Reading a nanobody interface through its replacements

The target is a putative transcriptional regulator with C-terminal CBS domains from Alphaproteobacteria, possibly just one domain of it.

Target sequence: MDMRKLVGRNARKIREKAGLTQEQLAEISGFSQQYISGLEKGRRNPTIVTLYELASALRVNHVELVRPDEQD

Starting nanobody, numbered sequentially along the chain: EVQLVESGGGLVQPGGSLRLSCAASGFTDSSYIMSWVRQAPGKGLEWIGRIRPDGSTKYNPSLKSLVTISRDNSKNTLYLQMNSLRAEDTATYYCAKIPERESDDGPIDGALLYWGQGTTVTVSS

Predicted complex (target, then binder):
């Protein structure tokens, strides 16, 4: 299990369910669109604080960003 | 302590106008990017727009003609003016303090996003 890819898949699913583009999530979260794109692709290793802040911008509990899915 | 309190929500008829307020405390809102976001019942989030410390605004293109974000520095208060309201504008409206970030992928110290509790707008005849 690559936790970066898991977080990336969860972040993308949650963002899409929220109805937000990557650009709009960038505006809400203060992260750049480039950072969000890389994170969703599993190319970033976010800190615990970054995960908390991203979850806050998506208005979900930060546990949802690390929740195991069916893909490994 | 950082607090954001929205007010001015209520029932309004289609075609009407409404101004929402966001009272900030524990920080100076003109020193940060401030944002408005709404969520209709059972729906996702919709980013409305933001205002920067220099006063420049940016809006969601789908809402740009209907909304105006402004602030009153003497009252530390952010405003959202909404015009030509429709039933689809029924939502809870939130203001947010957008954190300043030192880098896109480095450690982030002390930078937290804060949300208000929201104010509800209902557009109905």
């Amino acid at each position: 299990m690559d936790m970066r890819k898991l977080v990336g898949r969860n972040a993308r699913k949650i963002r899409e369910k929220a109805g937000l583009t990557q650009e709009q999530l960038a505006e809400i979260s203060g992260f750049s669109q480039q950072y969000i794109s890389g994170l969703e692709k599993g190319r970033r290793n976010p800190t615990i604080v970054t995960l908390y802040e991203l979850a806050s911008a998506l208005r979900v509990n930060h546990v949802e960003l690390v929740r195991p899915d069916e893909q490994d | 302590e950082v607090q954001l309190v929205e007010s001015g929500g209520g029932l309004v008829q289609p075609g009407g106008s409404l101004r929402l307020s966001c009272a900030a405390s524990g920080f100076t809102d003109s020193s940060y990017i401030m944002s408005w976001v709404r969520q209709a019942p059972g729906k996702g989030l919709e980013w409305i727009g933001r205002i920067r410390p220099d006063g420049s605004t940016k809006y969601n293109p789908s809402l740009k003609s209907l909304v105006t974000i402004s602030r009153d520095n003497s009252k530390n208060t952010l405003y959202l003016q909404m015009n030509s309201l429709r039933a689809e504008d029924t939502a809870t409206y939130y203001c947010a303090k957008i954190p300043e970030r030192e880098s896109d992928d480095g450690p982030i110290d002390g930078a937290l996003l804060y949300w208000g509790q929201g104010t509800t707008v209902t557009v109905s005849s």

All structures and binding changes here are computed predictions, and none is measured.

1. Q: If you try R50Y/R101M/L113W in the starting binder, what outcome do you anticipate? A: A large predicted decline. In the starting binder, Arg50 in CDR2 forms a salt bridge with target Glu27, and Arg101 in CDR3 forms another with target Glu53. Binder Leu113, also in CDR3, rests against target Ser56 and Ala57. The candidate removes both positive charges, enlarges the leucine and has no reliable modelled placement, so the starting design remains the current lead.

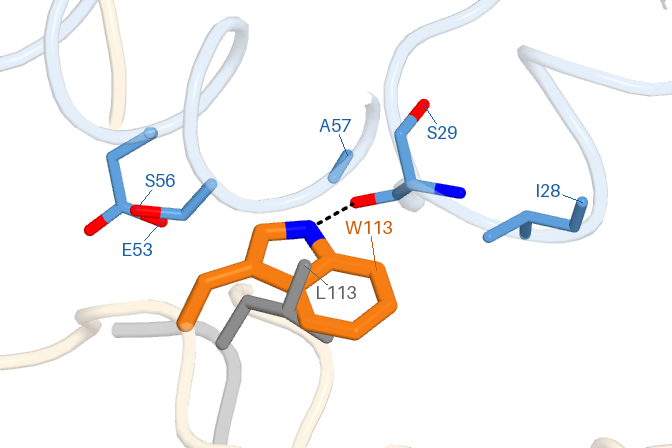
L113W is shown with the old side chain in gray, the new one in orange, and target Ile28, Ser29, Glu53, Ser56 and Ala57 in blue. Here and below, any dashes link polar atoms that lie close in one sampled model; only those that persist from model to model count as bonds in the text.

2. Q: What does D29F/I33T/G106E do to the interaction with the target? A: It is predicted to tighten it, and this candidate becomes the current lead. Binder positions 29 and 33 in CDR1 and 106 in CDR3 make no lasting contact with the target before or after. The binder's framework Leu45 gains packing against target Ala18, but the contacts do not reveal which replacement helps, or how.

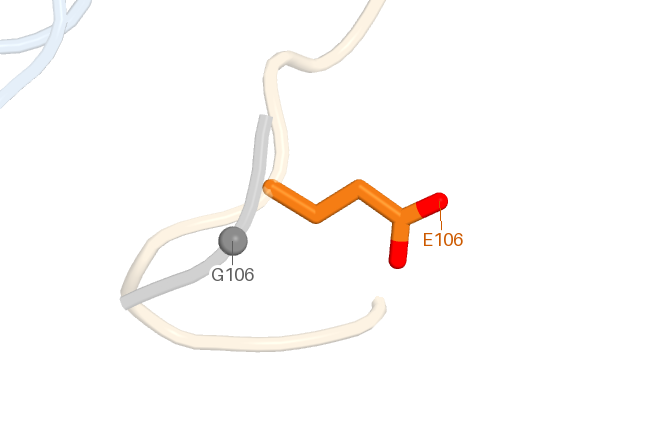
G106E is shown, with no target residue near enough to draw.

3. Q: Does F29V/L112R make this binder stickier to the target? A: Yes, stickier in the prediction, and both replacements join the current lead. Binder position 29 still has no stable contact. In CDR3, binder Leu112 lies against target Glu53, whereas the new arginine only grazes target Tyr52 and Glu53. A positive charge may suit the nearby glutamate, although no salt bridge appears and the two replacements are not tested apart.

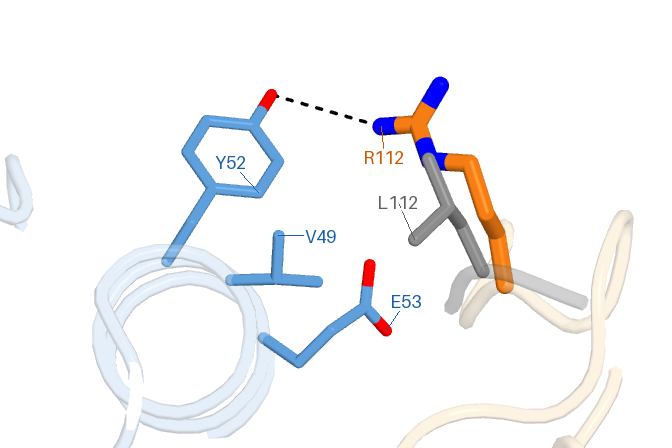
L112R is shown with target Val49, Tyr52 and Glu53.

4. Q: What's the verdict on S35Y/R101Y/L113R? A: Unfavourable, with much weaker predicted binding. Binder Ser35 in CDR1 only brushes target Glu27, but binder Arg101 does several jobs: it pairs with target Glu53, hydrogen-bonds to the target's Ser29 backbone and lies along its Gly30 and Phe31 loop. Tyrosine cannot supply that charge, while L113R puts a charge into a packing position. Any of these could matter, since the candidate cannot be placed with confidence.

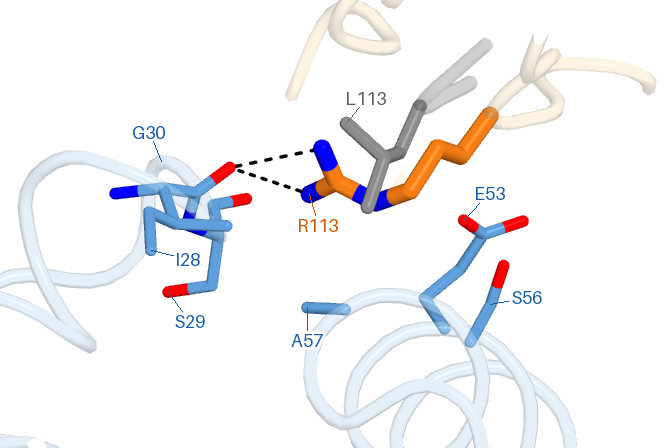
L113R is shown with target Ile28, Ser29, Gly30, Glu53, Ser56 and Ala57.

5. Q: Does the I98Y/R101I/R112N variant outperform the current lead at binding? A: No, it is predicted to underperform badly. Binder Ile98 in CDR3 makes a hydrophobic contact with Ile28 on a target helix, where a bulkier tyrosine may not fit. The binder also loses both arginines near target Glu53. No trustworthy complex emerges, so crowding and lost charge remain possible explanations only.

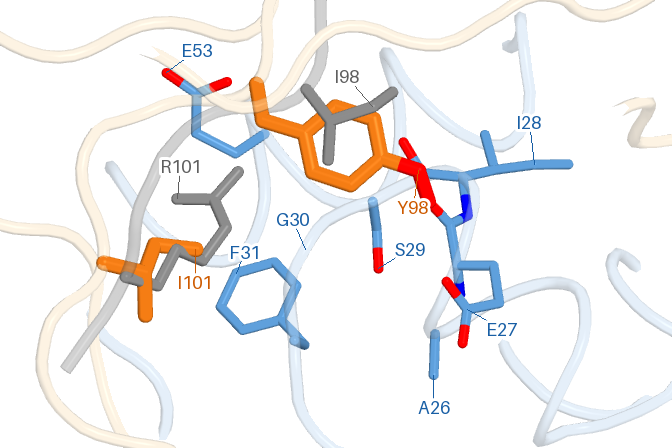
I98Y/R101I is shown with target Ala26 through Phe31 and Glu53.

6. Q: What would you expect from trying S103N/D105Y/L113K? A: A steep decline in predicted binding. Within the binder's CDR3, Ser103 has no regular partner, Asp105 hydrogen-bonds to and leans on target Tyr35, and Leu113 covers target Ser56 and Ala57. Charged lysine is plausibly a poor substitute on that small helical patch. The candidate has no dependable bound arrangement even though binder Arg101 is kept.

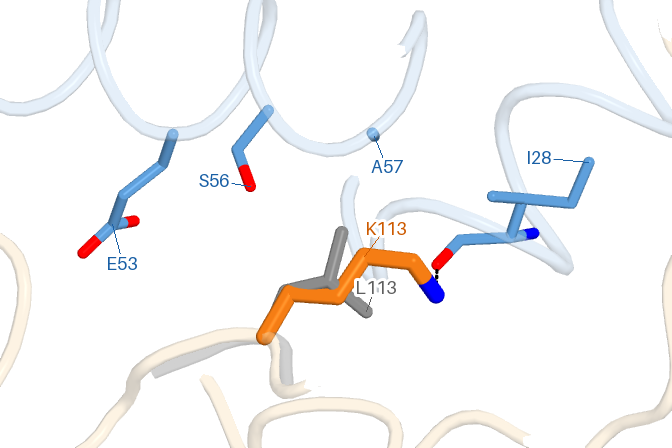
L113K is shown with target Ile28, Glu53, Ser56 and Ala57.

7. Q: How does A111S/R112L affect the interaction? A: It loosens the modelled interaction. In CDR3, binder Ser111 gains a faint contact with target Glu53, and the restored Leu112 again sits against that glutamate. Meanwhile, binder Pro107 loses its packing with target Val49. The result supports a preference for arginine at 112, though A111S may share the responsibility.

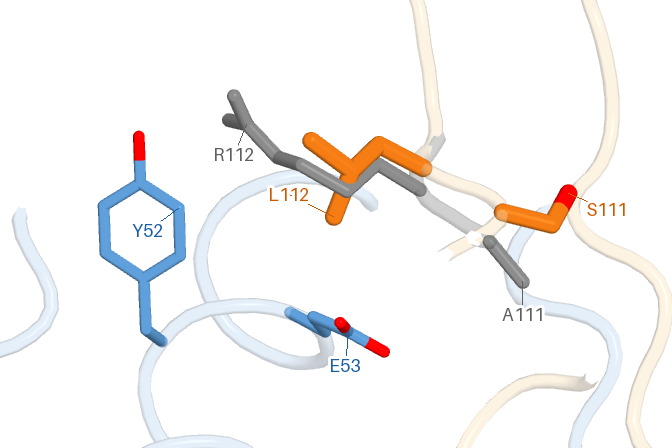
A111S/R112L is shown with target Tyr52 and Glu53.

8. Q: Is the binder stickier with I108K/G110S/R112M? A: No, it is predicted to be less sticky. Binder positions 108 and 110 in CDR3 have no persistent target contact in either form. Binder Met112 settles against target Tyr52, which the arginine only skims. Closer packing evidently does not guarantee a better design, and the lost charge or a changed loop shape may outweigh it.

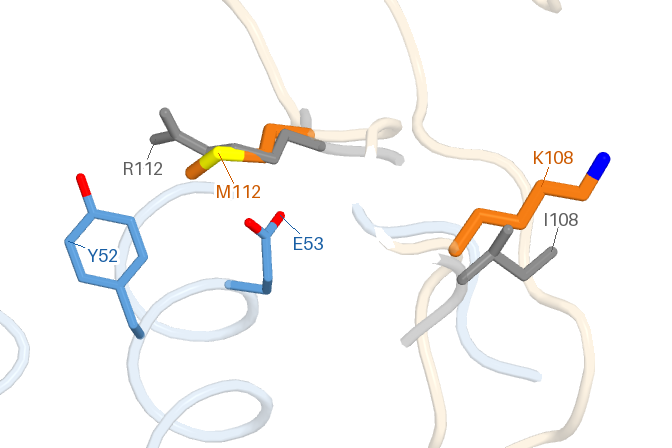
I108K/R112M is shown with target Tyr52 and Glu53.

9. Q: What is the verdict on D104F/R112Y/L113R? A: Strongly unfavourable for predicted binding. In the current lead's CDR3, Asp104 makes only glancing contact with target Phe31, and Arg112 is similarly peripheral. Binder Leu113 is more engaged, adding to its packing a backbone hydrogen bond to target Glu53. The candidate's placement is uncertain, as with each earlier replacement of Leu113, which suggests that this leucine helps seat the loop.

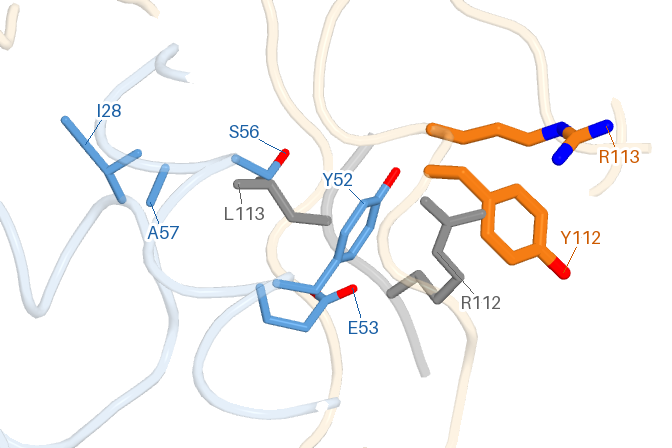
R112Y/L113R is overlaid on the earlier design's pose, with target Ile28, Tyr52, Glu53, Ser56 and Ala57.

10. Q: Does R50K/K58L/D105Y bind better than the current lead? A: No, it underperforms in the prediction. Binder Lys50 preserves the salt bridge to target Glu27. Also in CDR2, binder Lys58 bridges to target Glu23 and Glu27, a helical turn apart, and neutral leucine keeps only a light touch on Glu27. Binder Tyr105 loses the aspartate's hold on target Tyr35. These missing polar contacts are the likeliest cause.

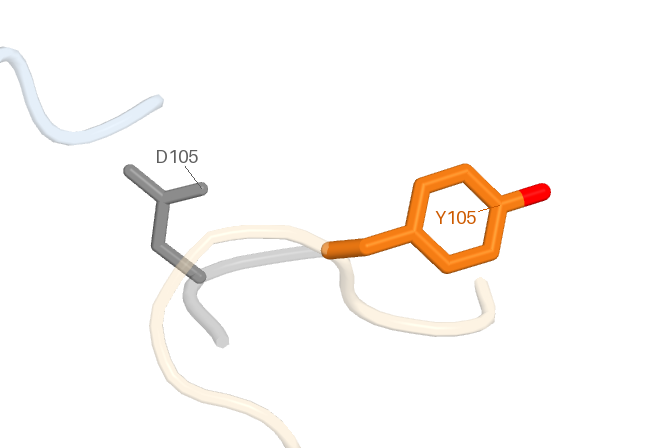
D105Y is shown with the old binder overlaid on the new pose and no target residue close enough to draw.

11. Q: If you introduce K58H/P99N/D105S, what do you anticipate for binding? A: A large computed decline. Binder His58, shorter than lysine and mostly uncharged, loses the salt bridges to target Glu23 and Glu27. Binder Pro99 in CDR3 rests on target Ser29, while asparagine makes only marginal contacts and may leave the loop more flexible. Binder Ser105 has no stable contact with target Tyr35. New packing between binder Glu106 and target Thr47 does not appear to compensate.

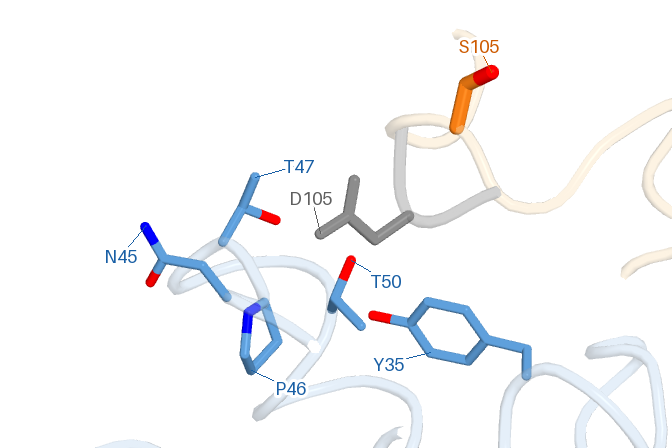
D105S is shown with target Tyr35, Asn45, Pro46, Thr47 and Thr50.

12. Q: What does D105G/P107L/R112E do to the interaction? A: It is expected to loosen it. Binder Gly105 has no side chain to bond with target Tyr35, and binder Leu107 meets target Glu53 where the proline meets target Val49. Binder Glu112 holds no contact, perhaps because target Glu53 repels it. The backbone hydrogen bond from binder Leu113 to that glutamate also disappears, so the disturbance reaches an unchanged residue.

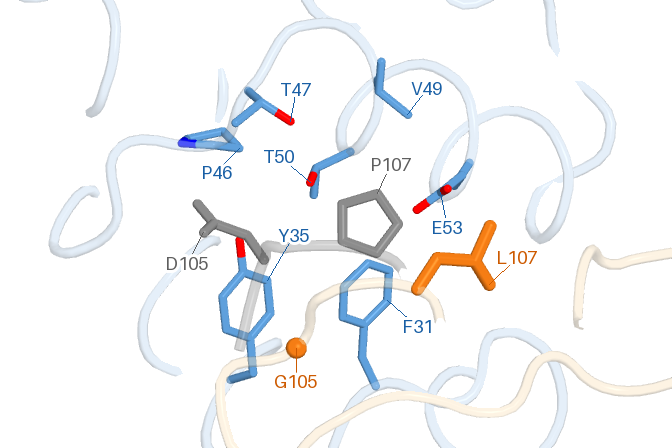
D105G/P107L is shown with target residues including Phe31, Tyr35, Val49 and Glu53.

13. Q: Does R50W/K58E/R101K make the binder stickier? A: No, far less sticky by prediction, with no credible bound position. R50W removes one positive charge facing the target's Glu23 and Glu27 patch, and K58E reverses the other, probably turning attraction into repulsion. Binder Lys101 stays positive but lacks arginine's flat, multiply hydrogen-bonding tip. Its share of the loss cannot be separated out.

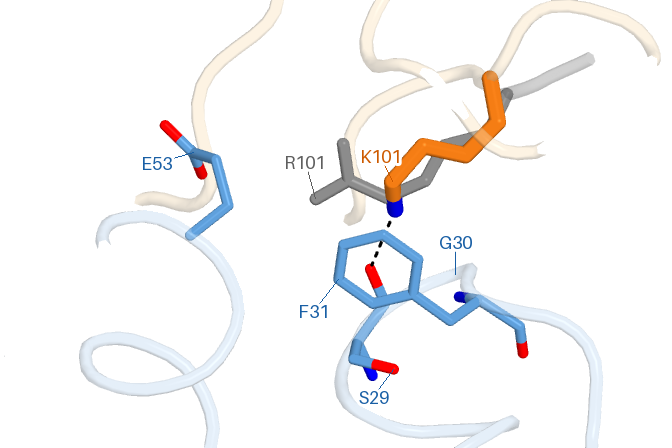
R101K is shown with target Ser29, Gly30, Phe31 and Glu53.

14. Q: How would you judge D104E/R112Q? A: Unfavourable, with weaker modelled binding. The longer binder Glu104 gains a salt bridge with target Arg44, a hydrogen bond to target Ser32 and packing against target Tyr35. Binder Gln112 just reaches target Glu53. These contacts look attractive and do not explain the decline, though losing the positive charge at 112 might.

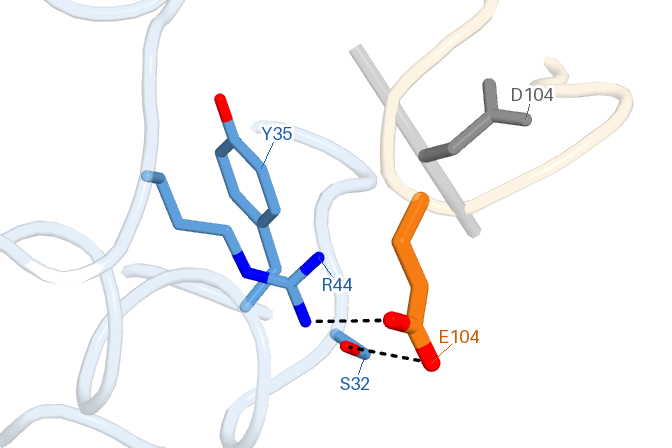
D104E is shown with target Ser32, Tyr35 and Arg44.

15. Q: Does the R101T/R112N variant outperform the current lead? A: No, its predicted binding falls short. Binder Thr101 still lies against target Gly30 and Phe31, but gives up the salt bridge to target Glu53 and the hydrogen bond to the target's Ser29 backbone. Binder Asn112 scarcely meets that glutamate. A complex can thus be modelled without Arg101, though removing both arginines likely leaves this acidic site poorly matched.

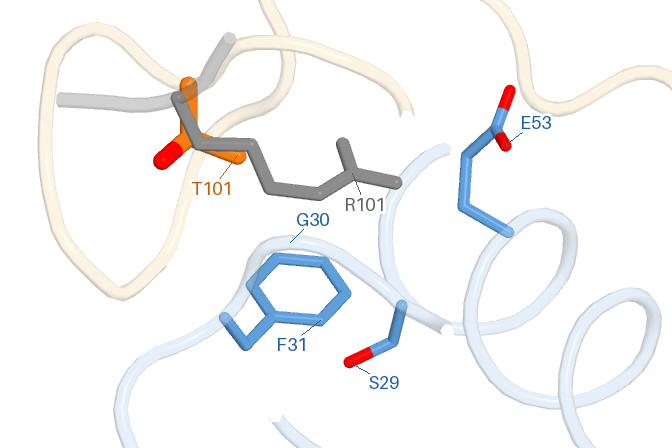
R101T is shown with target Ser29, Gly30, Phe31 and Glu53.

16. Q: What outcome would you anticipate from R50Y/R101P? A: A sharp decline in computed binding. Neither new binder residue can reproduce the arginines' salt bridges to target Glu27 and Glu53, and proline also restricts the CDR3 backbone. The candidate finds no convincing placement, possibly because two separate anchors go at once.

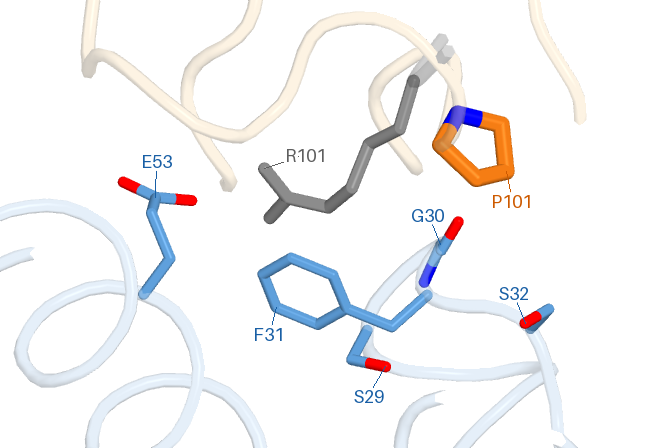
R101P is overlaid on the earlier design's pose, with target Ser29 through Ser32 and Glu53.

17. Q: How does K58Y/P99L/D105W change the interaction? A: It greatly loosens the predicted interaction. Binder Tyr58 merely brushes target Glu23 and Glu27, binder Leu99 only skims target Ser29 and Gly30, and binder Trp105 loses the contact with target Tyr35. The unchanged binder Arg101 also loses its hydrogen bond to target Ser29 and its packing on target Gly30, suggesting that the bulkier residues shift CDR3.

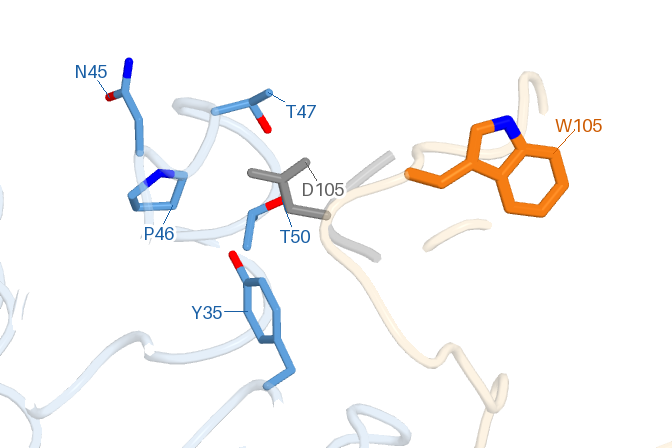
D105W is shown with target Tyr35, Asn45, Pro46, Thr47 and Thr50.

The best design overall is candidate 3, which carries D29V/I33T/G106E/L112R relative to the start. It is predicted to bind far better than the starting nanobody, and its interface is modelled with confidence.

Final sequence: EVQLVESGGGLVQPGGSLRLSCAASGFTVSSYTMSWVRQAPGKGLEWIGRIRPDGSTKYNPSLKSLVTISRDNSKNTLYLQMNSLRAEDTATYYCAKIPERESDDEPIDGARLYWGQGTTVTVSS

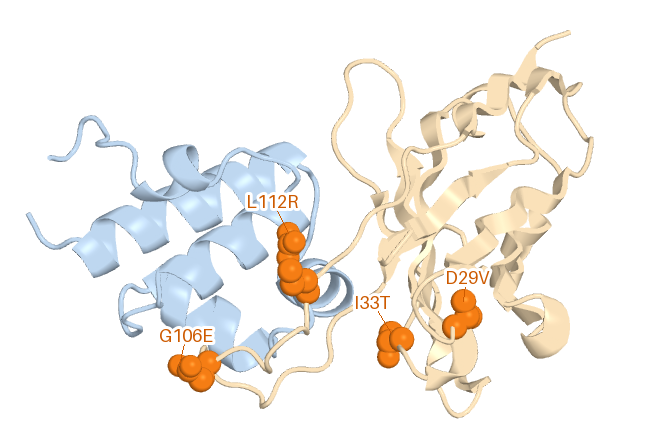
The whole final complex is shown with the target in pale blue, the binder in pale orange and the side chains that differ from the start as orange spheres.

For this target, the predictions favor positive side chains facing its glutamates. Binder Arg50 and Lys58 serve the helix bearing target Glu23 and Glu27, and lysine at 50 can also make the salt bridge. Binder Arg101 links target Glu53 with the stretch from Ser29 to Phe31. Arginine also appears preferred at binder position 112 despite its slight contact. Because every candidate combines replacements, these individual preferences are inferences.

The favored design also keeps its nonpolar packing. The binder's framework Val37, Trp47 and Trp115 join Ile98 around target Ile28, while binder Leu45 and Tyr94 meet target Arg59, though none of these framework positions is varied. In CDR3, the predictions favor Pro99 against target Ser29, Asp105 bonded to target Tyr35, Pro107 against target Val49, and Leu113 over target Ser56 and Ala57. They argue against combinations that remove or reverse the binder's positive charges, put a charged or bulky residue at 113, or give up Asp105 or the prolines, even when new contacts appear in exchange.